The target is a PIN domain nuclease from a toxin-antitoxin system of the Bacteroidota/Chlorobiota group: MPFLLDTHTFIWFINGDPNLPKGVIKEIQSLKNQCFISIASIWEIAIKSKLGKLSFSGGFDKLEEFLTENQIEILPITFNHIQTLNELDFQHRDPFDRILIAQGISEKITILTMDQNFKLYNVTVLW

The starting binder is a nanobody, numbered sequentially along its chain: EVQLLESGGGLVQPGGSLRLSCAASGRSISDFSVGWFRQAPGKGREFVATITWFIDTTYYGDSVKGRFTISRDNSKNTAYLQMNSLRAEDTAVYYCAARKNHGGNVLDEDGYDYWGQGTQVTVSS

Computed backbone of the complex, before any changes:
């Protein structure tokens, strides 16, 4: 089953955060599932690191190694995703959340997120 | 592959402060999430604090939150545990541990691959 991790879920997973539910960890690590991280989430992490909001000691090479070891693929942004984004209502305004939602709708991928704002849209979420 | 050596333990009065050091050798401490665990006599090992490897995030056990601060200095290849407002219940052997497997829950001691030999902290009047 394909899953798209939101940025927060990914950060929790890569850090081993205790707030990430065991059930979500099991889904991410299951060989039956294909997990994706959006290129938009990688971009958001880079921004937060540059702004000093994240202390980024691992580097992008360690990020790439982690993705490979956990069989997490990067989902690029396509023109189709932007068309879907353009059709979204402004239920909330976070641009990174909005593109993830557009990708989830466009690709028919379930998003692993605890964020209640995602439920305002026509996208499948799991937590 | 990495060796961990704790130092800075000792005898301290209630309300006092102590700083523990965990010096790493063999590999860079930046390759690991680093945690502190403690074990009082006759009790199981208790999670104290951890600092994560990728994005420096800190987690604390409920009994030490607000009093203890974990940090690391990659240039010195060392992690630290600053312990303030010490209480008698903080008396324990303190272990530094390093986690190579970056998935999973950093509170879970079973996920830590490398351990120091421990340093004694005694809080007594």
């Amino acid at each position: 089953m394909p899953f798209l991790l939101d940025t927060h879920t990914f950060i929790w997973f890569i850090n081993g955060d205790p707030n990430l539910p065991k059930g979500v960890i099991k889904e991410i690590q299951s060989l039956k599932n294909q997990c994706f991280i959006s290129i938009a989430s990688i971009w958001e992490i880079a921004i937060k690191s540059k702004l000093g909001k994240l202390s980024f000691s691992g580097g992008f090479d360690k990020l790439e190694e982690f993705l490979t070891e956990n069989q997490i693929e990067i989902l690029p942004i396509t023109f189709n995703h932007i068309q879907t984004l353009n059709e979204l209502d402004f239920q909330h305004r976070d641009p990174f959340d909005r593109i993830l939602i557009a990708q989830g709708i466009s690709e028919k991928i379930t998003i692993l997120t605890m964020d209640q704002n995602f439920k305002l849209y026509n996208v499948t979420v799991l937590w | 592959e990495v060796q961990l050596l704790e130092s800075g333990g000792g005898l301290v009065q209630p309300g006092g402060s102590l700083r523990l050091s965990c010096a790493a050798s063999g590999r860079s401490i930046s390759d690991f999430s680093v945690g502190w665990f403690r074990q009082a006599p006759g009790k199981g090992r208790e999670f104290v604090a951890t600092i994560t490897w990728f994005i420096d995030t800190t987690y604390y056990g409920d009994s030490v939150k607000g009093r203890f601060t974990i940090s690391r200095d990659n240039s010195k290849n060392t992690a630290y545990l600053q312990m303030n407002s010490l209480r008698a219940e903080d008396t324990a052997v303190y272990y530094c541990a390093a986690r190579k497997n970056h998935g999973g829950n950093v509170l879970d001691e079973d996920g830590y691959d490398y351990w120091g030999q421990g340093t004694q902290v005694t809080v007594s009047s």

Every structure here is modelled, and every verdict on binding is a prediction drawn from those models rather than a measurement.

We begin with Asn105→Met + Leu107→Ile, in the binder's CDR3 loop, and the design ranks about level with the start. Both positions still rest against the target's Pro18, and the longer methionine also reaches its Lys22 and Ile25. Elsewhere, the binder's Arg27 comes near the like-charged target Lys62, which may offset the added contact. We keep the starting sequence.

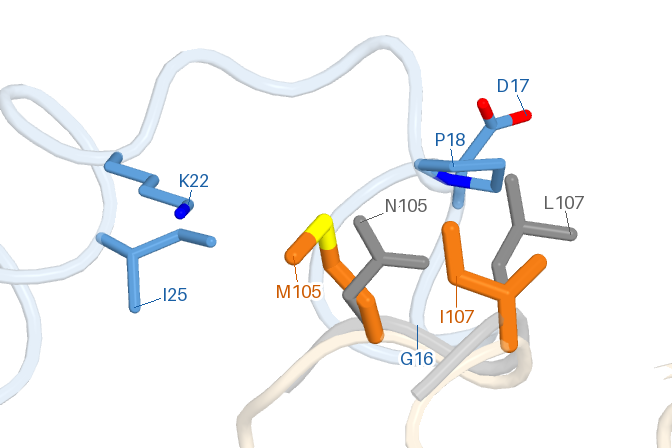
Asn105→Met + Leu107→Ile near target Pro18, Lys22 and Ile25, with old side chains gray, new ones orange and target residues blue. In every panel, a dashed line is a polar contact in that particular model; only those that persist from model to model count as bonds in the text.

In the same loop, Asn101→Gly + Asn105→Ser comes out ahead in the prediction. Asn101 has no steady partner, while the glycine just grazes target Phe66. At 105, packing against target Pro18 gives way to a light touch on Gly16 and Pro18. Smaller residues may let the loop settle more easily, though we cannot credit either substitution alone. This becomes the best design so far.

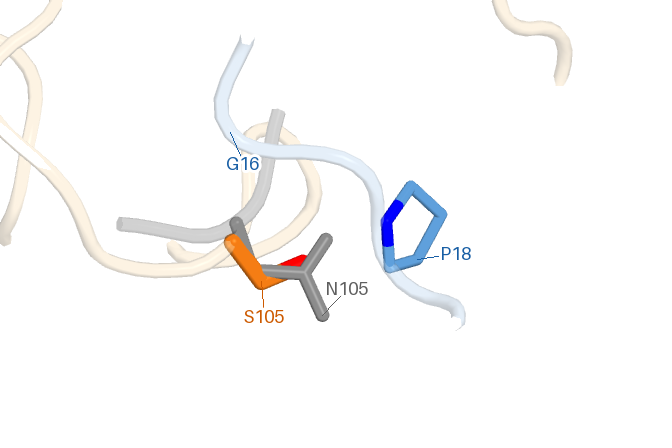
Asn105→Ser beside target Gly16 and Pro18.

On top of that pair, Gly111→Asn is expected to help. Neither residue at this CDR3 position makes steady contact with the target, but the backbone of binder Gly101 gains a hydrogen bond to target Asn70. The effect may be indirect, since replacing a flexible glycine can alter a loop's shape. We carry Asn111 forward.

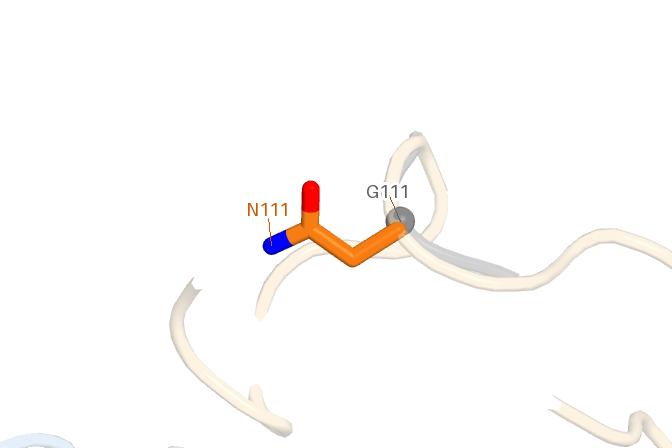
Gly111→Asn, with no target residue close enough to be drawn.

Moving to CDR2, the design with Ile55→Ser is predicted to bind more tightly. Isoleucine lies against target Ile11 and Leu54 and bonds to Asn15 through its backbone. Serine gives up that hydrophobic contact and offers Asn15 its hydroxyl instead. The binder's Thr52 and Phe54 also gain contacts with Asn15, although its Asp56 loses a backbone bond to the target's Ser55. A better polar fit around Asn15 seems to outweigh the losses, and the serine joins the best design so far.

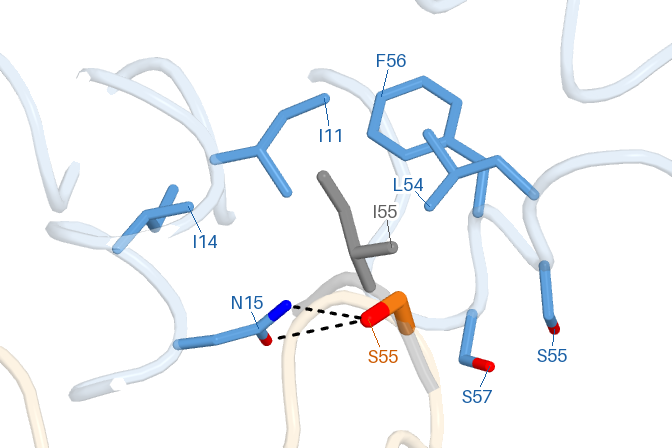
Ile55→Ser among target Ile11, Asn15 and Leu54.

Further along CDR2, Tyr59→His ranks far lower. Tyrosine covers target Asn15, Asp17 and Pro18 and hydrogen-bonds to Asp17, whereas histidine keeps only Pro18. The smaller ring probably cannot span this patch. A backbone bond from binder Trp53 to target Gly58 also disappears. Tyr59 stays.

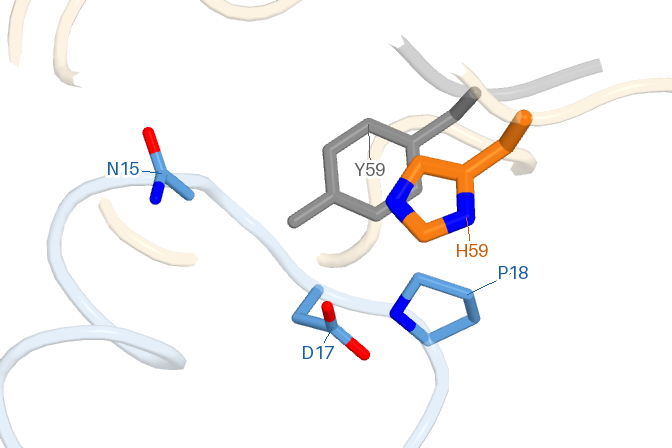
Tyr59→His facing target Asn15, Asp17 and Pro18.

With Ser55→Asp, the prediction is essentially unchanged. Aspartate preserves the side-chain hydrogen bond to target Asn15 and adds contact with target Leu54. That fits the idea that this position benefits from a small polar partner for Asn15, a role either residue can fill. We stay with serine.

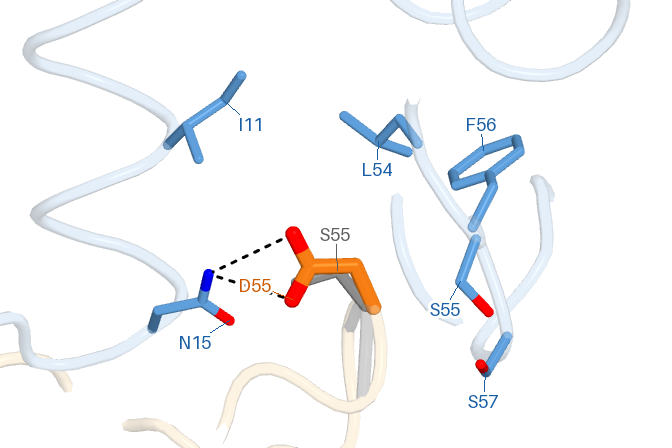
Ser55→Asp near target Ile11, Asn15 and Leu54.

Now take two aromatic substitutions together, Phe54→Trp + Tyr59→Phe. The design comes out behind in the prediction. Tryptophan keeps the backbone bonds to target Ser57 and Gly58 and much of the hydrophobic seat, trading contact with Asn15 for target Leu54 and Gly58. Phenylalanine at 59 still meets target Asp17 and Pro18, but has no hydroxyl to bond with Asp17. That is a plausible cost, though the tryptophan may contribute too. Neither is kept.

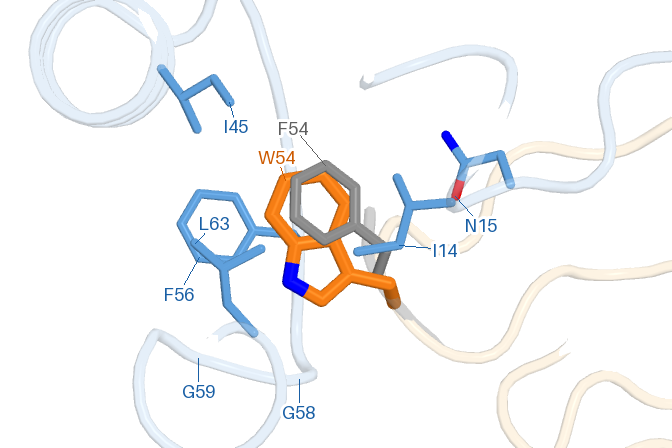
Phe54→Trp among target Ile14, Ile45, Phe56 and Gly58.

Asp31→Asn + Gly101→Ala, spanning CDR1 and CDR3, is expected to hurt. Asp31 forms a salt bridge with target Lys62, which the neutral asparagine only brushes. Alanine retains the backbone bond to target Asn70, but its neighbor Lys100 loses its salt bridges to target Glu65 and Glu69. Lost charge pairing is the likely explanation, although we cannot divide the effect between the substitutions. We drop both.

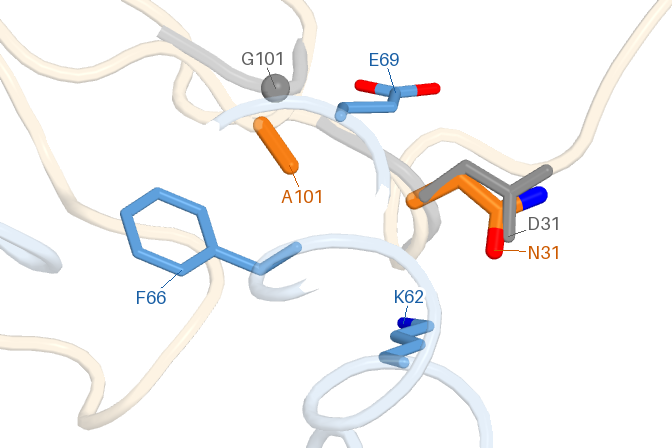
Asp31→Asn + Gly101→Ala with target Lys62, Phe66 and Glu69.

Back in CDR2, the Thr52→Leu design is predicted to bind far more weakly. Threonine both touches target Asn15 and hydrogen-bonds to it, while leucine can only touch it. The binder's Trp53 and Phe54 also lose backbone bonds to target Gly58 and Ser57, respectively, suggesting that the bulkier side chain displaces the loop. We retain threonine.

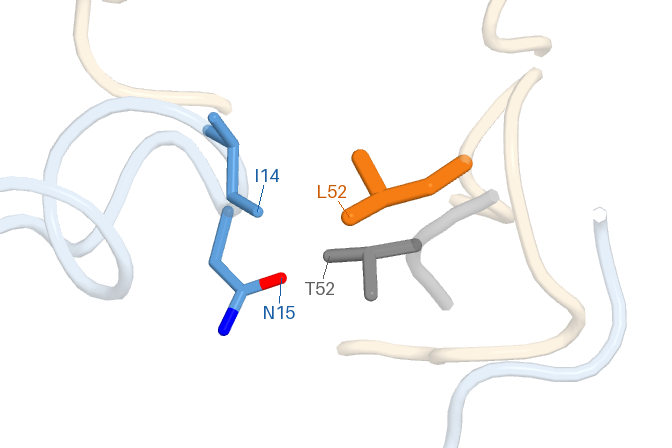
Thr52→Leu beside target Ile14 and Asn15.

Phe54→Leu + His102→Gly ranks lower than the best design so far. Leucine finds hydrophobic company in target Ile11, Ile14, Leu54 and Phe56, but lacks the phenylalanine's contact with Ile45 and its backbone bonds to Ser57 and Gly58. In CDR3, position 102 only skims the target with either residue. The contacts point toward a shifted CDR2, without isolating it as the cause, and the pair is set aside.

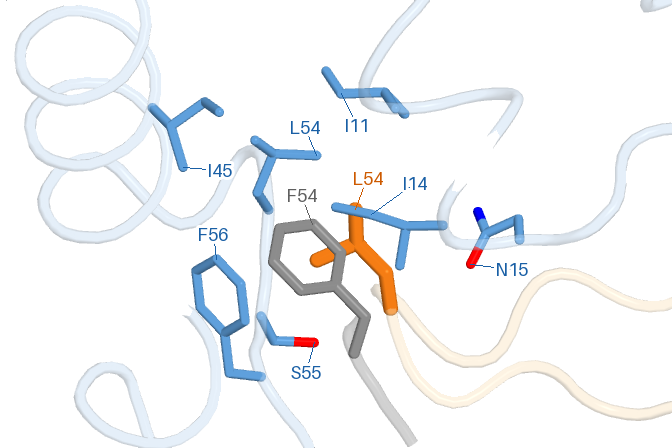
Phe54→Leu among target Ile11, Ile14, Ile45 and Phe56.

Gly101→Asn restores a starting residue and makes little difference to the prediction. The backbone bond to target Asn70 remains, and the side chain now bonds to Glu65 and leans on Phe66 and Glu69. Meanwhile, binder Lys100 loses its salt bridge to Glu69, so gains and losses may cancel. Glycine stays, though it appears dispensable in this background.

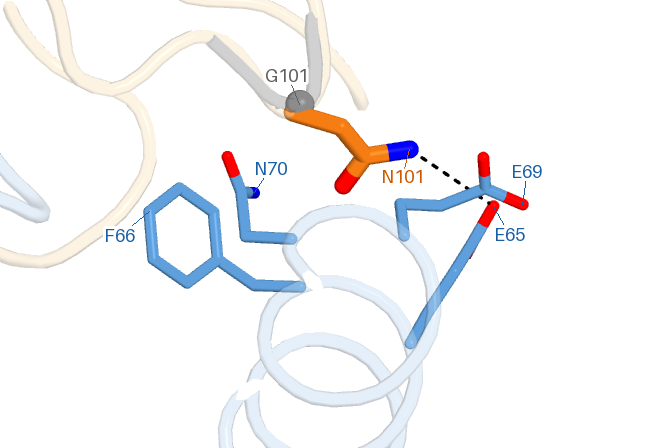
Gly101→Asn alongside target Glu65, Phe66, Glu69 and Asn70.

Also in CDR3, Val106→Ile ranks about the same. Both residues sit against target Gly16 and Pro18 and make a backbone-to-backbone hydrogen bond with Gly16. The extra carbon finds no new partner, and we keep valine.

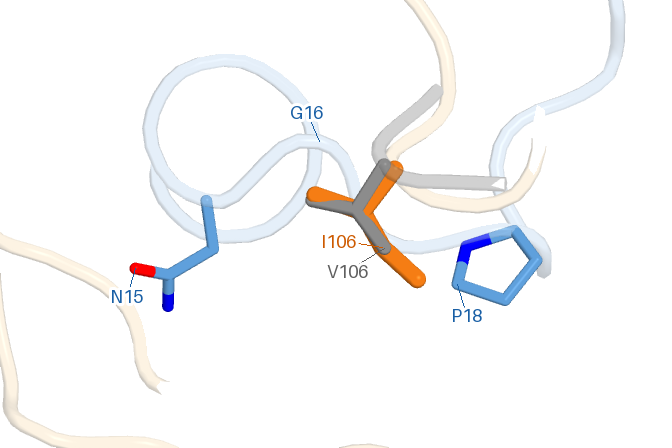
Val106→Ile near target Asn15, Gly16 and Pro18.

Gly101→Leu is expected neither to help nor to hurt. Leucine keeps the backbone bond to target Asn70 and spreads across Lys62, Glu65, Phe66 and Glu69 on that helix. Polar contacts are lost in exchange, including the salt bridge from binder Lys100 to Glu65, which may be why the added packing brings no advantage. The best design so far is unchanged.

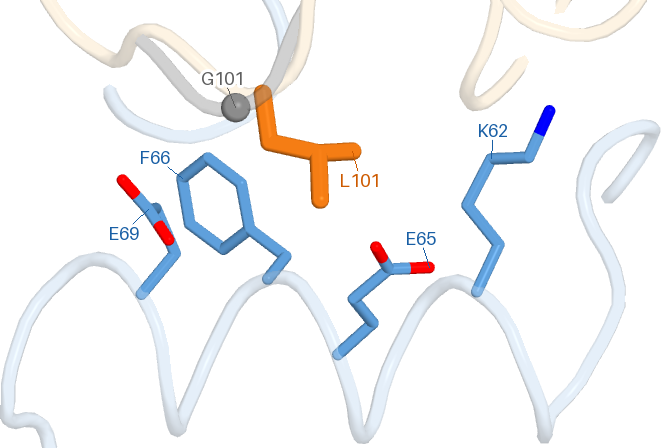
Gly101→Leu alongside target Lys62, Glu65, Phe66 and Glu69.

With Trp53→Ile in CDR2, the nanobody is predicted to bind more weakly. The broad tryptophan ring reaches target Ile14, Gly58, Lys62 and Phe66, and isoleucine holds on to Phe66 alone. Its backbone bond moves from target Gly58 to Ser57, and binder Ser30 loses its hydrogen bonds to Lys62. A compact side chain seems unable to bridge this surface, so tryptophan remains.

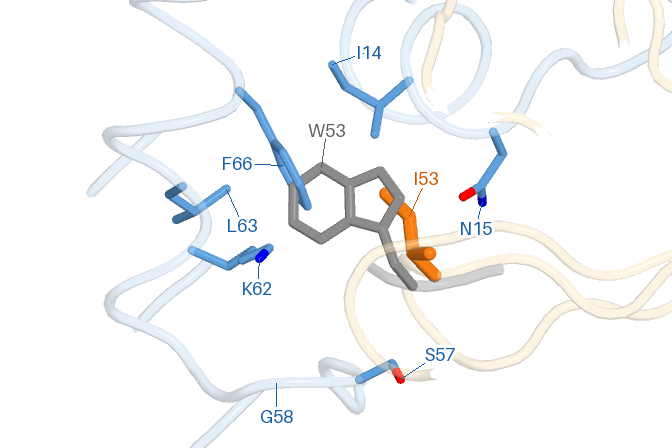
Trp53→Ile among target Ile14, Ser57, Gly58, Lys62 and Phe66.

Staying in CDR2, Tyr59→Leu comes out far behind in the prediction. Where tyrosine spans target Asn15, Asp17 and Pro18 and hydrogen-bonds to Asp17, leucine reaches only Pro18. As with histidine here, binder Trp53 loses its backbone bond to target Gly58, and binder Thr57 its hydrogen bond to target Asn15. Together, these designs suggest that the patch calls for tyrosine's reach, and perhaps its hydroxyl too. We keep Tyr59.

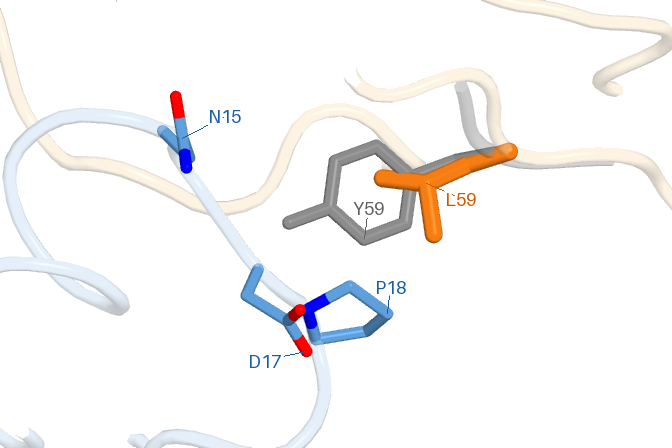
Tyr59→Leu facing target Asn15, Asp17 and Pro18.

The best design overall carries Ile55→Ser + Asn101→Gly + Asn105→Ser + Gly111→Asn. It ranks far higher than the start, and its interface is predicted with confidence.

Here is its sequence: EVQLLESGGGLVQPGGSLRLSCAASGRSISDFSVGWFRQAPGKGREFVATITWFSDTTYYGDSVKGRFTISRDNSKNTAYLQMNSLRAEDTAVYYCAARKGHGGSVLDEDNYDYWGQGTQVTVSS

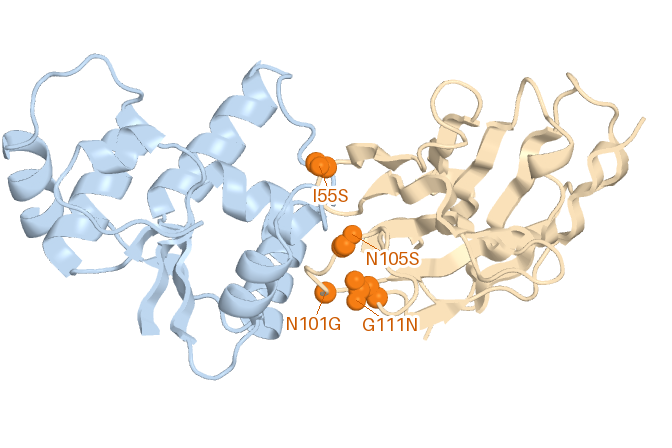
The whole final complex, with the target pale blue, the binder pale orange and side chains that differ from the start as orange spheres.

So what does this target want from a binder? The predictions favor an interface built around CDR2. Trp53 and Phe54 lay aromatic rings over the target's Ile14, Ile45, Phe56 and Phe66, while their backbones pair with its Ser57 and Gly58. Around target Asn15, the predictions favor small hydrogen-bonding side chains: threonine at 52, and serine or aspartate at 55. At 59 they favor tyrosine, which both covers target Pro18 and bonds to Asp17.

Outside CDR2, the preferred models pair binder Asp31 with target Lys62, and binder Lys100 with target Glu65 and Glu69. Positions 101 and 106 bond through their backbones and tolerate some variety, with no predicted gain from extra bulk. Asn111 is favored despite having no steady target contact, while Ser105 is supported only as part of a pair. The predictions argue against putting aliphatic side chains at 52 or 55, shrinking the aromatics at 53 or 59, and making combined substitutions that replace Phe54 or strip away the salt bridges.